User: How can a small helical protein grip a site that mixes acidic side chains with aromatic and aliphatic ones? The target is an antitoxin SocA-like Panacea domain-containing protein from Caldicellulosiruptor.

Target sequence: MEKKYRLYLCDNKEDALLVYVIKRWTEMSKIPLGRTIIQKLCYFLKKSGVPFDFNYELYTYGPFSIDLYDKMDELLVDGVIRDQYSGKEKKEKSVYRVTESAEYLIKKYNGYIMNYKETIDRIINKLKEFTPTQLELLSTILYYIKSYQNFYSKLPTQNEVVCGVKEIKKNKFSEDDIKEKYNFIIENIL

Starting binder: MSFRRRKRMYERARELLRLISRELREEQLARAEEAGLTSAEAFVEYFKALIEGPDAVAEELGIDE

The predicted pose of the binder on its target:
């Protein structure tokens, strides 16, 4: 009776996979898992073959999915995750942590999670030292490349990506920073 | 705001985003074809327009990005 978990929204393999991602980031990175990081991380994972059903759109601060935003709300309501700063002022950044209910989910759906564990751990390892602002730039570059490829059926050149991202982000990121992050994407993500 | 109201808000956001994205894609393809823009030029204009819709939806519905 004491360890019986009642999950009304989130007792399924797809949600367990997301919960595994949240747990692994908090284990592997010193950077707190906030709203920006979970959005960008899941975008990279989706584009790397993890089967998230989150539709991404491009916002001012980079790729963002309302589907993931909605799912995080469900995980909070079911008590699968908690926000370390829950109940504080809106201005304070969220920091997500797994709960004991998350361990139940991960154990229950471990067979499914194992299919993607190698990819998840690899991508987290590559991204774990980037700040939220650096992940904004990285994910915007990936979104640009993928959208360009989808639109024209060919890859953009480095110069096209750098100029296009610079035009959209104006003075937020230097040309050299965009080039460096482009090279990171080509070498590590694509 | 209650959980049920938040769920309705998320579904409304999805509807708006789908409509905006479809309209932008169709419009940009037509303008690029008519104007004779290069691939890069046409795509930059399309990409700039992509951001305006989602930001407006997020602001209207009070979604923190």
């Amino acid at each position: 009776m004491e360890k019986k978990y009642r999950l009304y929204l989130c007792d399924n393999k797809e949600d367990a996979l997301l919960v595994y991602v949240i747990k692994r980031w908090t284990e592997m990175s010193k950077i707190p898992l906030g709203r920006t990081i979970i959005q960008k991380l899941c975008y990279f994972l989706k584009k790397s073959g993890v089967p998230f059903d989150f539709n991404y759109e491009l916002y001012t601060y980079g790729p963002f999915s309302i589907d993931l935003y909605d799912k995080m709300d469900e995980l909070l309501v079911d008590g699968v995750i908690r926000d370390q700063y829950s109940g504080k002022e809106k201005k304070e950044k969220s920091v997500y942590r797994v709960t004991e209910s998350a361990e139940y989910l991960i154990k229950k759906y471990n067979g499914y999670i194992m299919n993607y564990k190698e990819t998840i751990d690899r991508i987290i390892n590559k991204l774990k030292e980037f700040t939220p602002t650096q992940l904004e730039l990285l994910s915007t570059i990936l979104y640009y490349i993928k959208s360009y490829q989808n639109f024209y059926s060919k890859l953009p050149t480095q110069n096209e990506v750098v100029c296009g991202v610079k035009e959209i982000k104006k003075n937020k990121f230097s040309e050299d920073d965009i080039k460096e992050k482009y090279n990171f994407i080509i070498e590590n993500i694509l | 705001m209650s959980f049920r109201r938040r769920k309705r808000m998320y579904e409304r956001a999805r509807e708006l985003l789908r409509l905006i994205s479809r309209e932008l894609r169709e419009e940009q393809l037509a303008r690029a074809e008519e104007a004779g823009l290069t691939s890069a030029e046409a795509f930059v204009e399309y990409f700039k327009a992509l951001i305006e819709g989602p930001d407006a939806v997020a602001e209207e519905l009070g979604i923190d990005e």

Reply: It has to complement the charges while covering nonpolar surface. This 65-residue minibinder faces the target's Asp67, Asp70, Asp73 and Glu74 with its first helix, and Leu58, Tyr59 and the aromatics from Tyr143 to Tyr152 with its second. All structures and binding effects here are computed predictions, not measurements.

User: The first round is Leu50Gln. In the second helix, Leu50 only grazes target Leu58 and Tyr143. What happens?

Reply: The variant underperforms the start in silico by a wide margin, with no reliable pose. Such light contacts hardly explain that; leucine may support the binder's own packing.

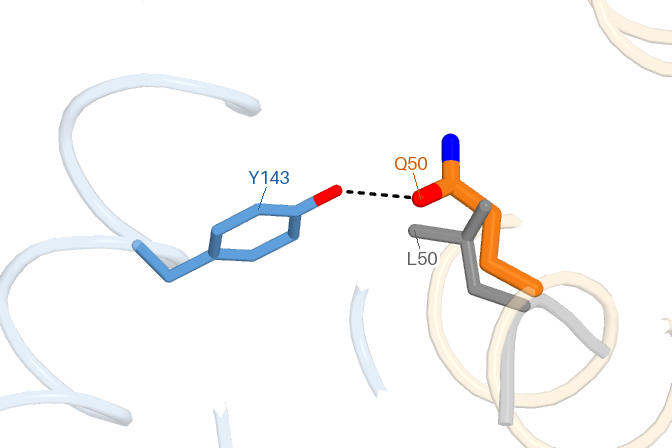
Leu50Gln near target Tyr143, with the old side chain gray, the new one orange and target residues blue. In every panel, a dashed line is a polar contact in that particular model; the text follows the consensus of the predictions, so the two can differ.

User: What about Val44Asn? That second-helix valine rests against target Glu167.

Reply: It also underperforms heavily in silico, and the binder cannot be placed with confidence. Asparagine is polar and a poor helix former, either of which could be responsible.

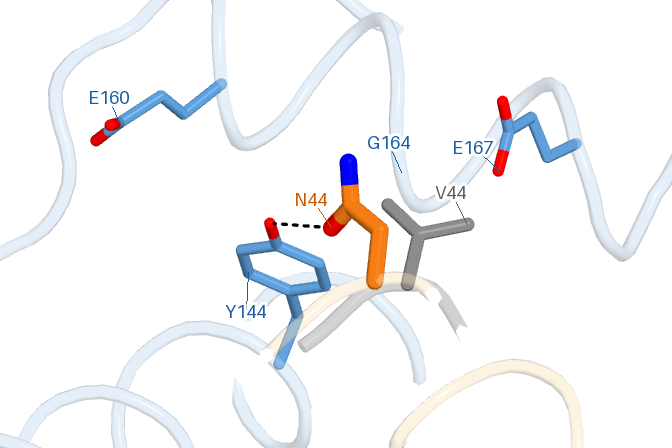
Val44Asn with target Tyr144, Glu160, Gly164 and Glu167.

User: Next is Leu17Ala/Ser21Pro/Glu65Lys. In the first helix, Leu17 touches target Glu57 and Ser21 has no lasting contact. Terminal Glu65 lies against target Tyr59, Tyr61 and Phe64.

Reply: The trio badly underperforms the start in silico and yields no dependable pose. Proline could break the helix, but no single replacement can be blamed.

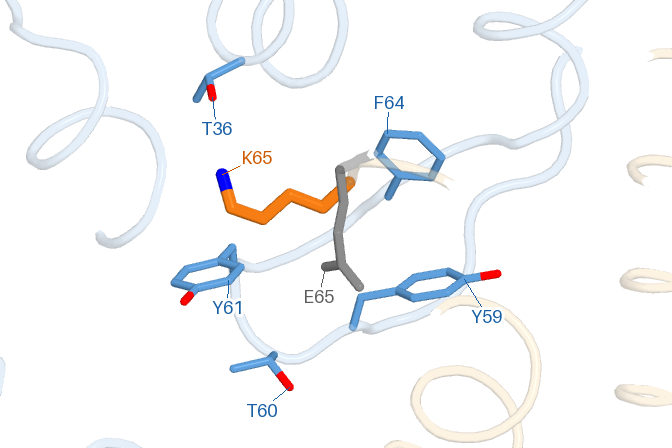
Glu65Lys with target Tyr59, Tyr61 and Phe64.

User: And Pro54His, in the second helix, where proline sits against target Glu57 and Tyr59?

Reply: This one outperforms the start in silico and becomes the best design so far. Histidine keeps both contacts and hydrogen-bonds to the backbone of target Leu58. Proline cannot donate such a bond, so this plausibly contributes.

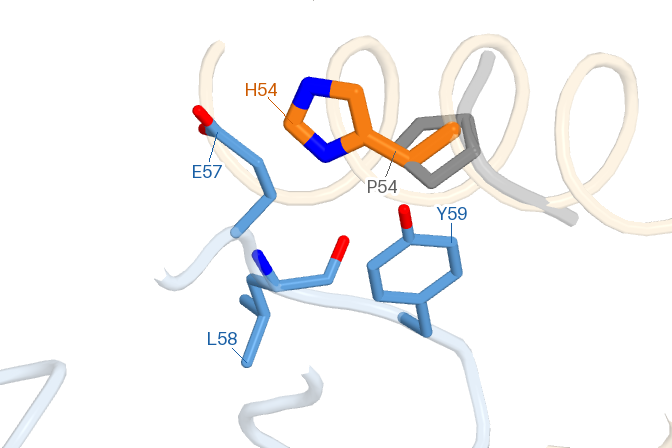
Pro54His with target Glu57, Leu58 and Tyr59.

User: With His54 in place, how does Glu65Ile fare? The glutamate touches target Tyr59, Tyr61 and Phe64 and hydrogen-bonds to the Thr60 backbone.

Reply: It outperforms the best design so far in silico and is carried forward. Isoleucine gives up the hydrogen bond but keeps the aromatic contacts, while binder Asp64 now meets target Arg35. A nonpolar side chain may suit those rings, at least in this version of the binder.

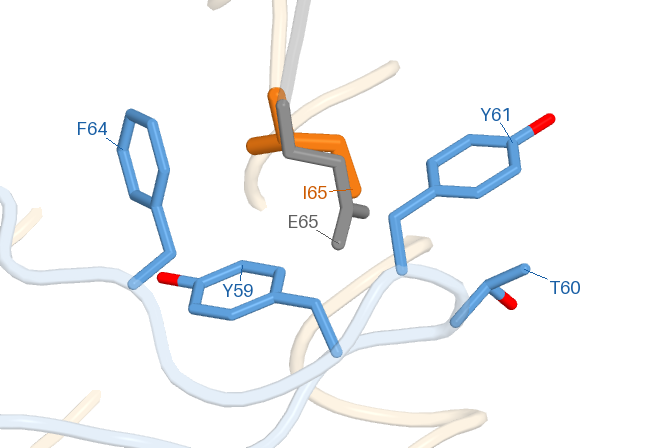
Glu65Ile with target Tyr59, Thr60, Tyr61 and Phe64.

User: Consider Arg6Tyr/Leu17Lys/Ile51Trp. Arg6, in the first helix, forms a salt bridge with target Asp73, and Leu17 touches target Glu57. Ile51, in the second, nestles against target Leu58, Tyr59 and Thr60.

Reply: In silico, the combination underperforms the best design so far by a long way. Tyr6, Lys17 and Trp51 hydrogen-bond to target Asp70, Tyr59 and Thr60, respectively, and Trp51 also reaches Ile168. However, the Arg6 salt bridge disappears, as does the one from binder Lys7 to target Asp70. The new bonds may not repay the lost charge pairing, though the three effects cannot be separated.

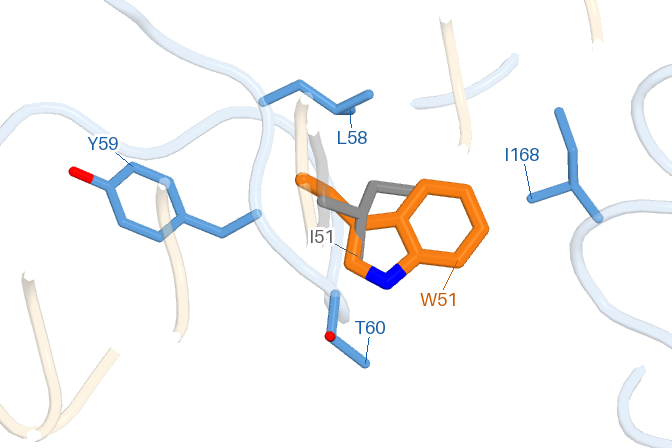
Ile51Trp with target Leu58, Tyr59, Thr60 and Ile168.

User: What if Arg6Pro alone replaces that partner of target Asp73?

Reply: It underperforms in silico and is dropped. Pro6 makes no persistent contact, and binder Phe3 slips off target Glu74 and Val77. Both replacements tried here remove a positive charge beside an acidic patch, a likely cost, and proline may also distort the helix.

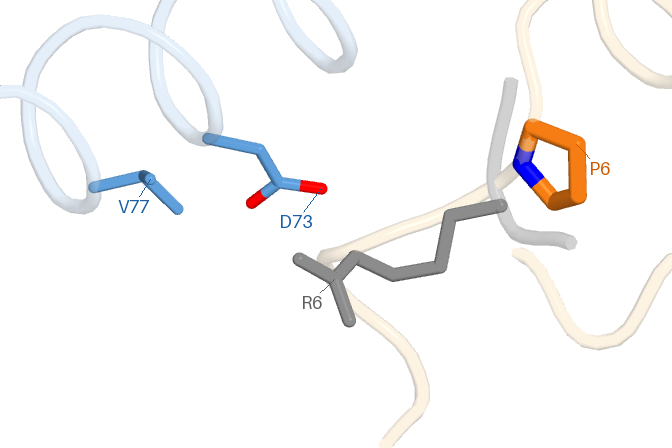
Arg6Pro with target Asp73 and Val77.

User: How about Glu45Leu? This second-helix glutamate sits near the like charge of target Glu167.

Reply: The leucine variant underperforms the best design so far in silico. The like-charge pairing is gone, but leucine finds no stable partner, and binder Arg6 and Tyr10 lose packing against target Asp73. The local contacts do not explain the result.

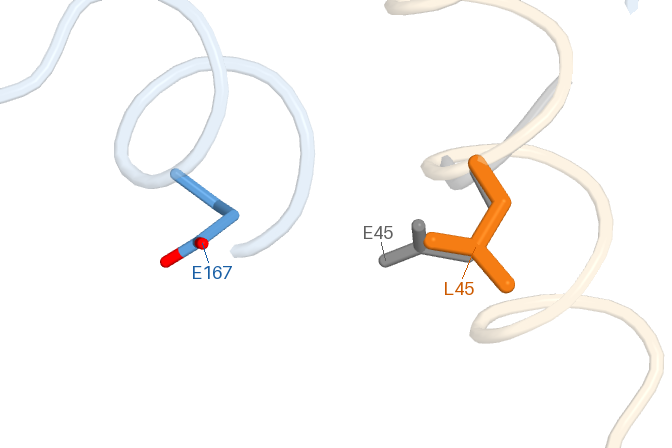
Glu45Leu with target Glu167.

User: Then comes Ile65Phe, where isoleucine lies against target Tyr59, Tyr61 and Phe64.

Reply: The two perform about equally in silico, so Ile65 stays. Phenylalanine touches the same rings, and its backbone hydrogen-bonds to target Arg35, while binder Tyr10 loses its hydrogen bond to target Asp73. Gains and losses may cancel.

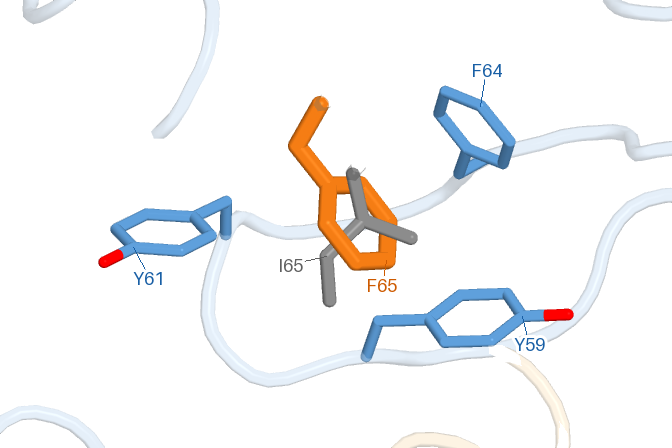
Ile65Phe with target Tyr59, Tyr61 and Phe64.

User: What of Arg14Gln/Ile51Ala/Ile63Glu? Arg14, in the first helix, pairs with target Asp67 and Asp70. Ile51 covers target Leu58, Tyr59 and Thr60, and Ile63, in the tail, touches target Phe64, Ile66 and Tyr69.

Reply: This set severely underperforms the best design so far in silico, and no trustworthy pose emerges. It removes a positive charge, shrinks one hydrophobic side chain and makes another acidic. Any of these could matter.

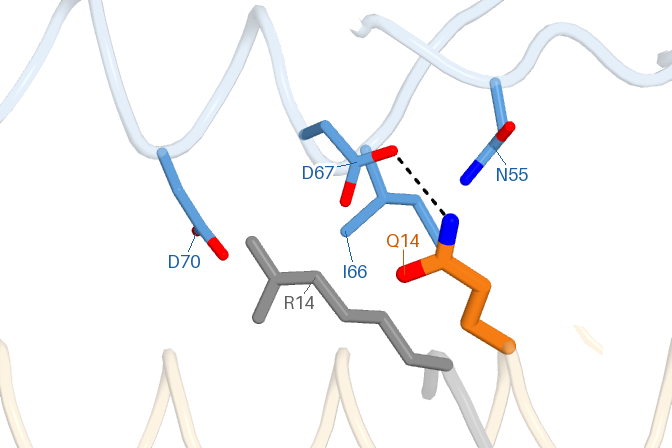
Arg14Gln with target Ile66, Asp67 and Asp70.

User: And Arg25Tyr/Gln28Tyr/Leu29Arg, along the first helix? Arg25 and Leu29 touch target Phe151, while Gln28 has no regular partner.

Reply: Together they outperform the best design so far in silico, and all three are kept. Each new side chain contacts target Phe151, and Arg29 also hydrogen-bonds to its backbone. Enclosing that ring more fully probably helps, although the credit belongs to the group.

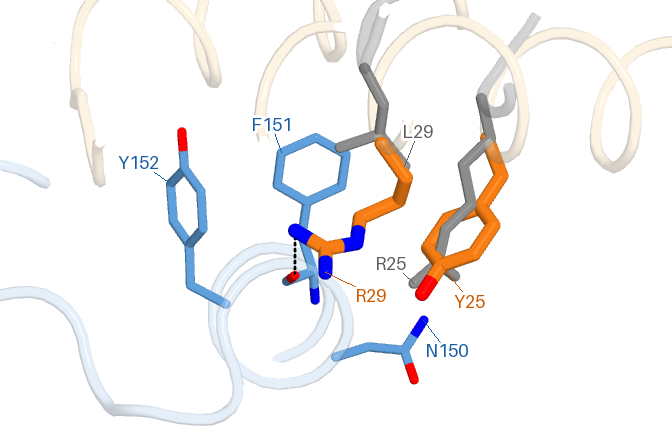
Arg25Tyr and Leu29Arg with target Asn150, Phe151 and Tyr152.

User: In this design, Ile65 touches target Tyr59 and Phe64. What does going back with Ile65Glu do?

Reply: Performance is essentially unchanged in silico, and isoleucine remains. Glutamate touches the same two rings. Binder Asp64 loses a backbone hydrogen bond to target Arg35, while binder Thr38 gains a hydrogen bond to target Lys154. Isoleucine's earlier advantage therefore seems to depend on the rest of the binder.

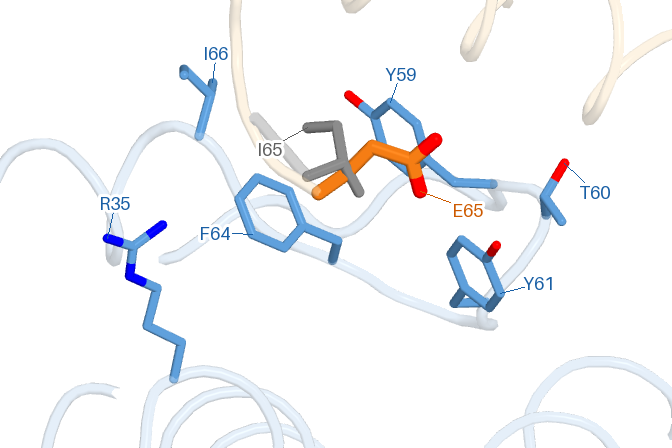
Ile65Glu with target Arg35, Tyr59, Tyr61 and Phe64.

User: How does Phe47Val do? This second-helix ring sits among target Leu58, Thr140, Tyr143, Tyr144 and Ile168.

Reply: Valine drastically underperforms phenylalanine in silico, leaving the pose uncertain, and is not kept. It is probably too short to fill this largely hydrophobic pocket.

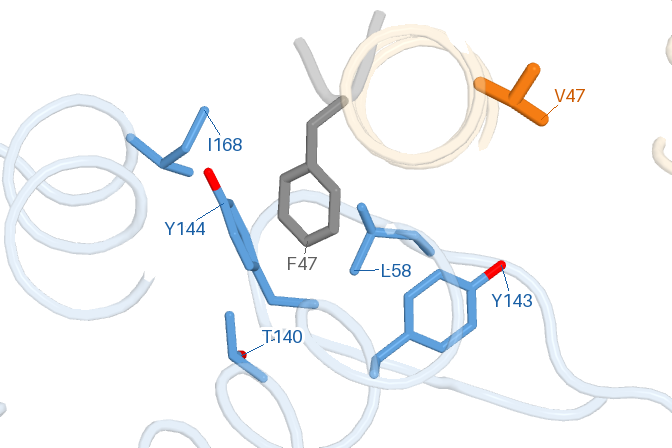
Phe47Val laid onto the earlier design's pose, with target Leu58, Thr140, Tyr143, Tyr144 and Ile168.

User: And Phe43Leu, a turn away, where the ring meets target Tyr144, Ser147, Tyr148 and Phe151?

Reply: It underperforms the best design so far in silico. Leucine keeps the same neighbors, but binder Arg29 and Thr38 lose packing against target Phe151 and Tyr152, respectively. A broad, flat ring likely fits this aromatic cluster more closely.

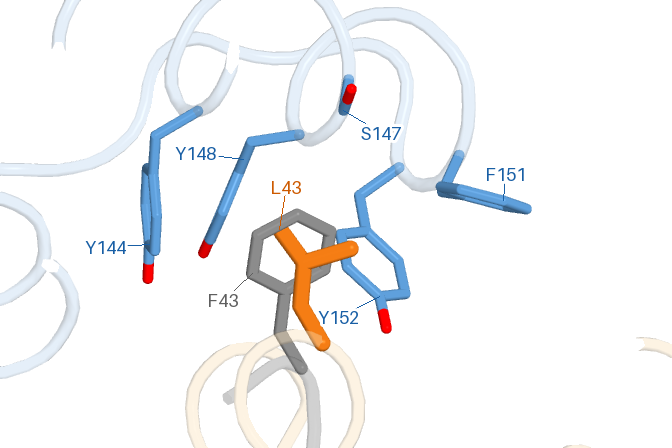
Phe43Leu with target Tyr144, Ser147, Tyr148, Phe151 and Tyr152.

User: What about Ala13Lys, in the first helix, where alanine touches target Ile66?

Reply: Lysine underperforms alanine in silico and is set aside. It keeps that contact and adds a salt bridge to target Asp70, but binder Phe3 loses target Leu9, Asp73 and Glu74. The longer side chain may nudge the helix, and Asp70 already has positive partners.

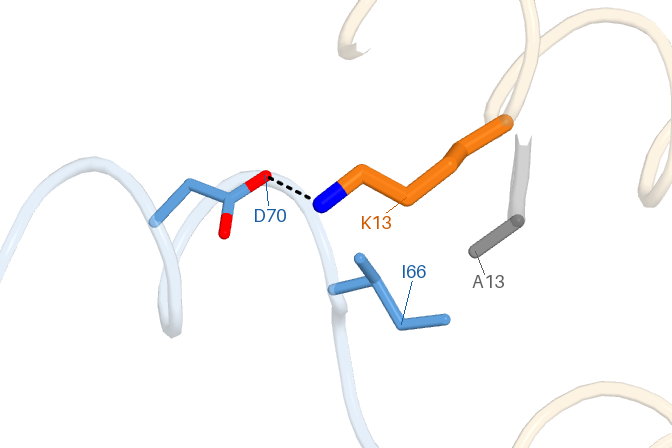
Ala13Lys with target Ile66 and Asp70.

User: Which design comes out best overall?

Reply: The one carrying Arg25Tyr/Gln28Tyr/Leu29Arg/Pro54His/Glu65Ile. It far outperforms the start in silico, with a confidently predicted interface.

Final binder: MSFRRRKRMYERARELLRLISRELYEEYRARAEEAGLTSAEAFVEYFKALIEGHDAVAEELGIDI

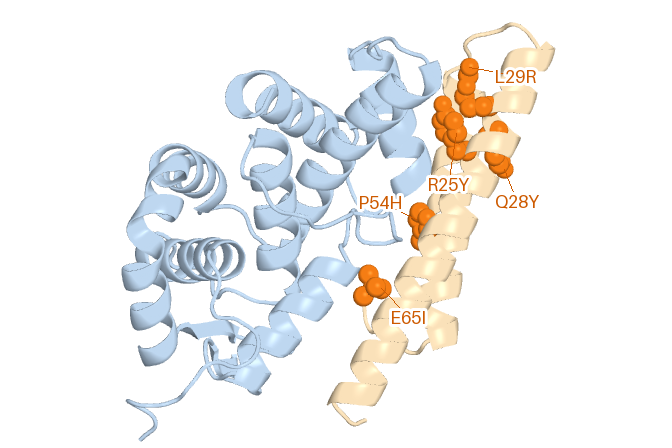
The final complex, with the target pale blue, the binder pale orange and side chains that differ from the start as orange spheres.

User: So what does this target want from a binder?

Reply: The predictions favor aromatic rings at binder positions 43 and 47, set into the surface around target Tyr144, with nonpolar Val44 and Leu50 alongside. They favor His54, which bonds to the target's Leu58 backbone, and Tyr25, Tyr28 and Arg29 as a group around target Phe151.

The target's acidic patch is modelled with binder Arg6, Lys7 and Arg14 supplying positive charge, and Phe3 and Tyr10 packing beside them. Binder Ile51 and Ile63 add hydrophobic contacts, though of these seven only Arg6 is varied alone. Position 65 appears tolerant, accepting isoleucine, phenylalanine or glutamate.

The predictions argue against shrinking the rings at 43 and 47, making 44 or 50 polar, putting proline within the first helix, or crowding position 13. They also caution against judging by one interaction: neither adding a salt bridge at 13 nor removing a like charge at 45 improves predicted binding.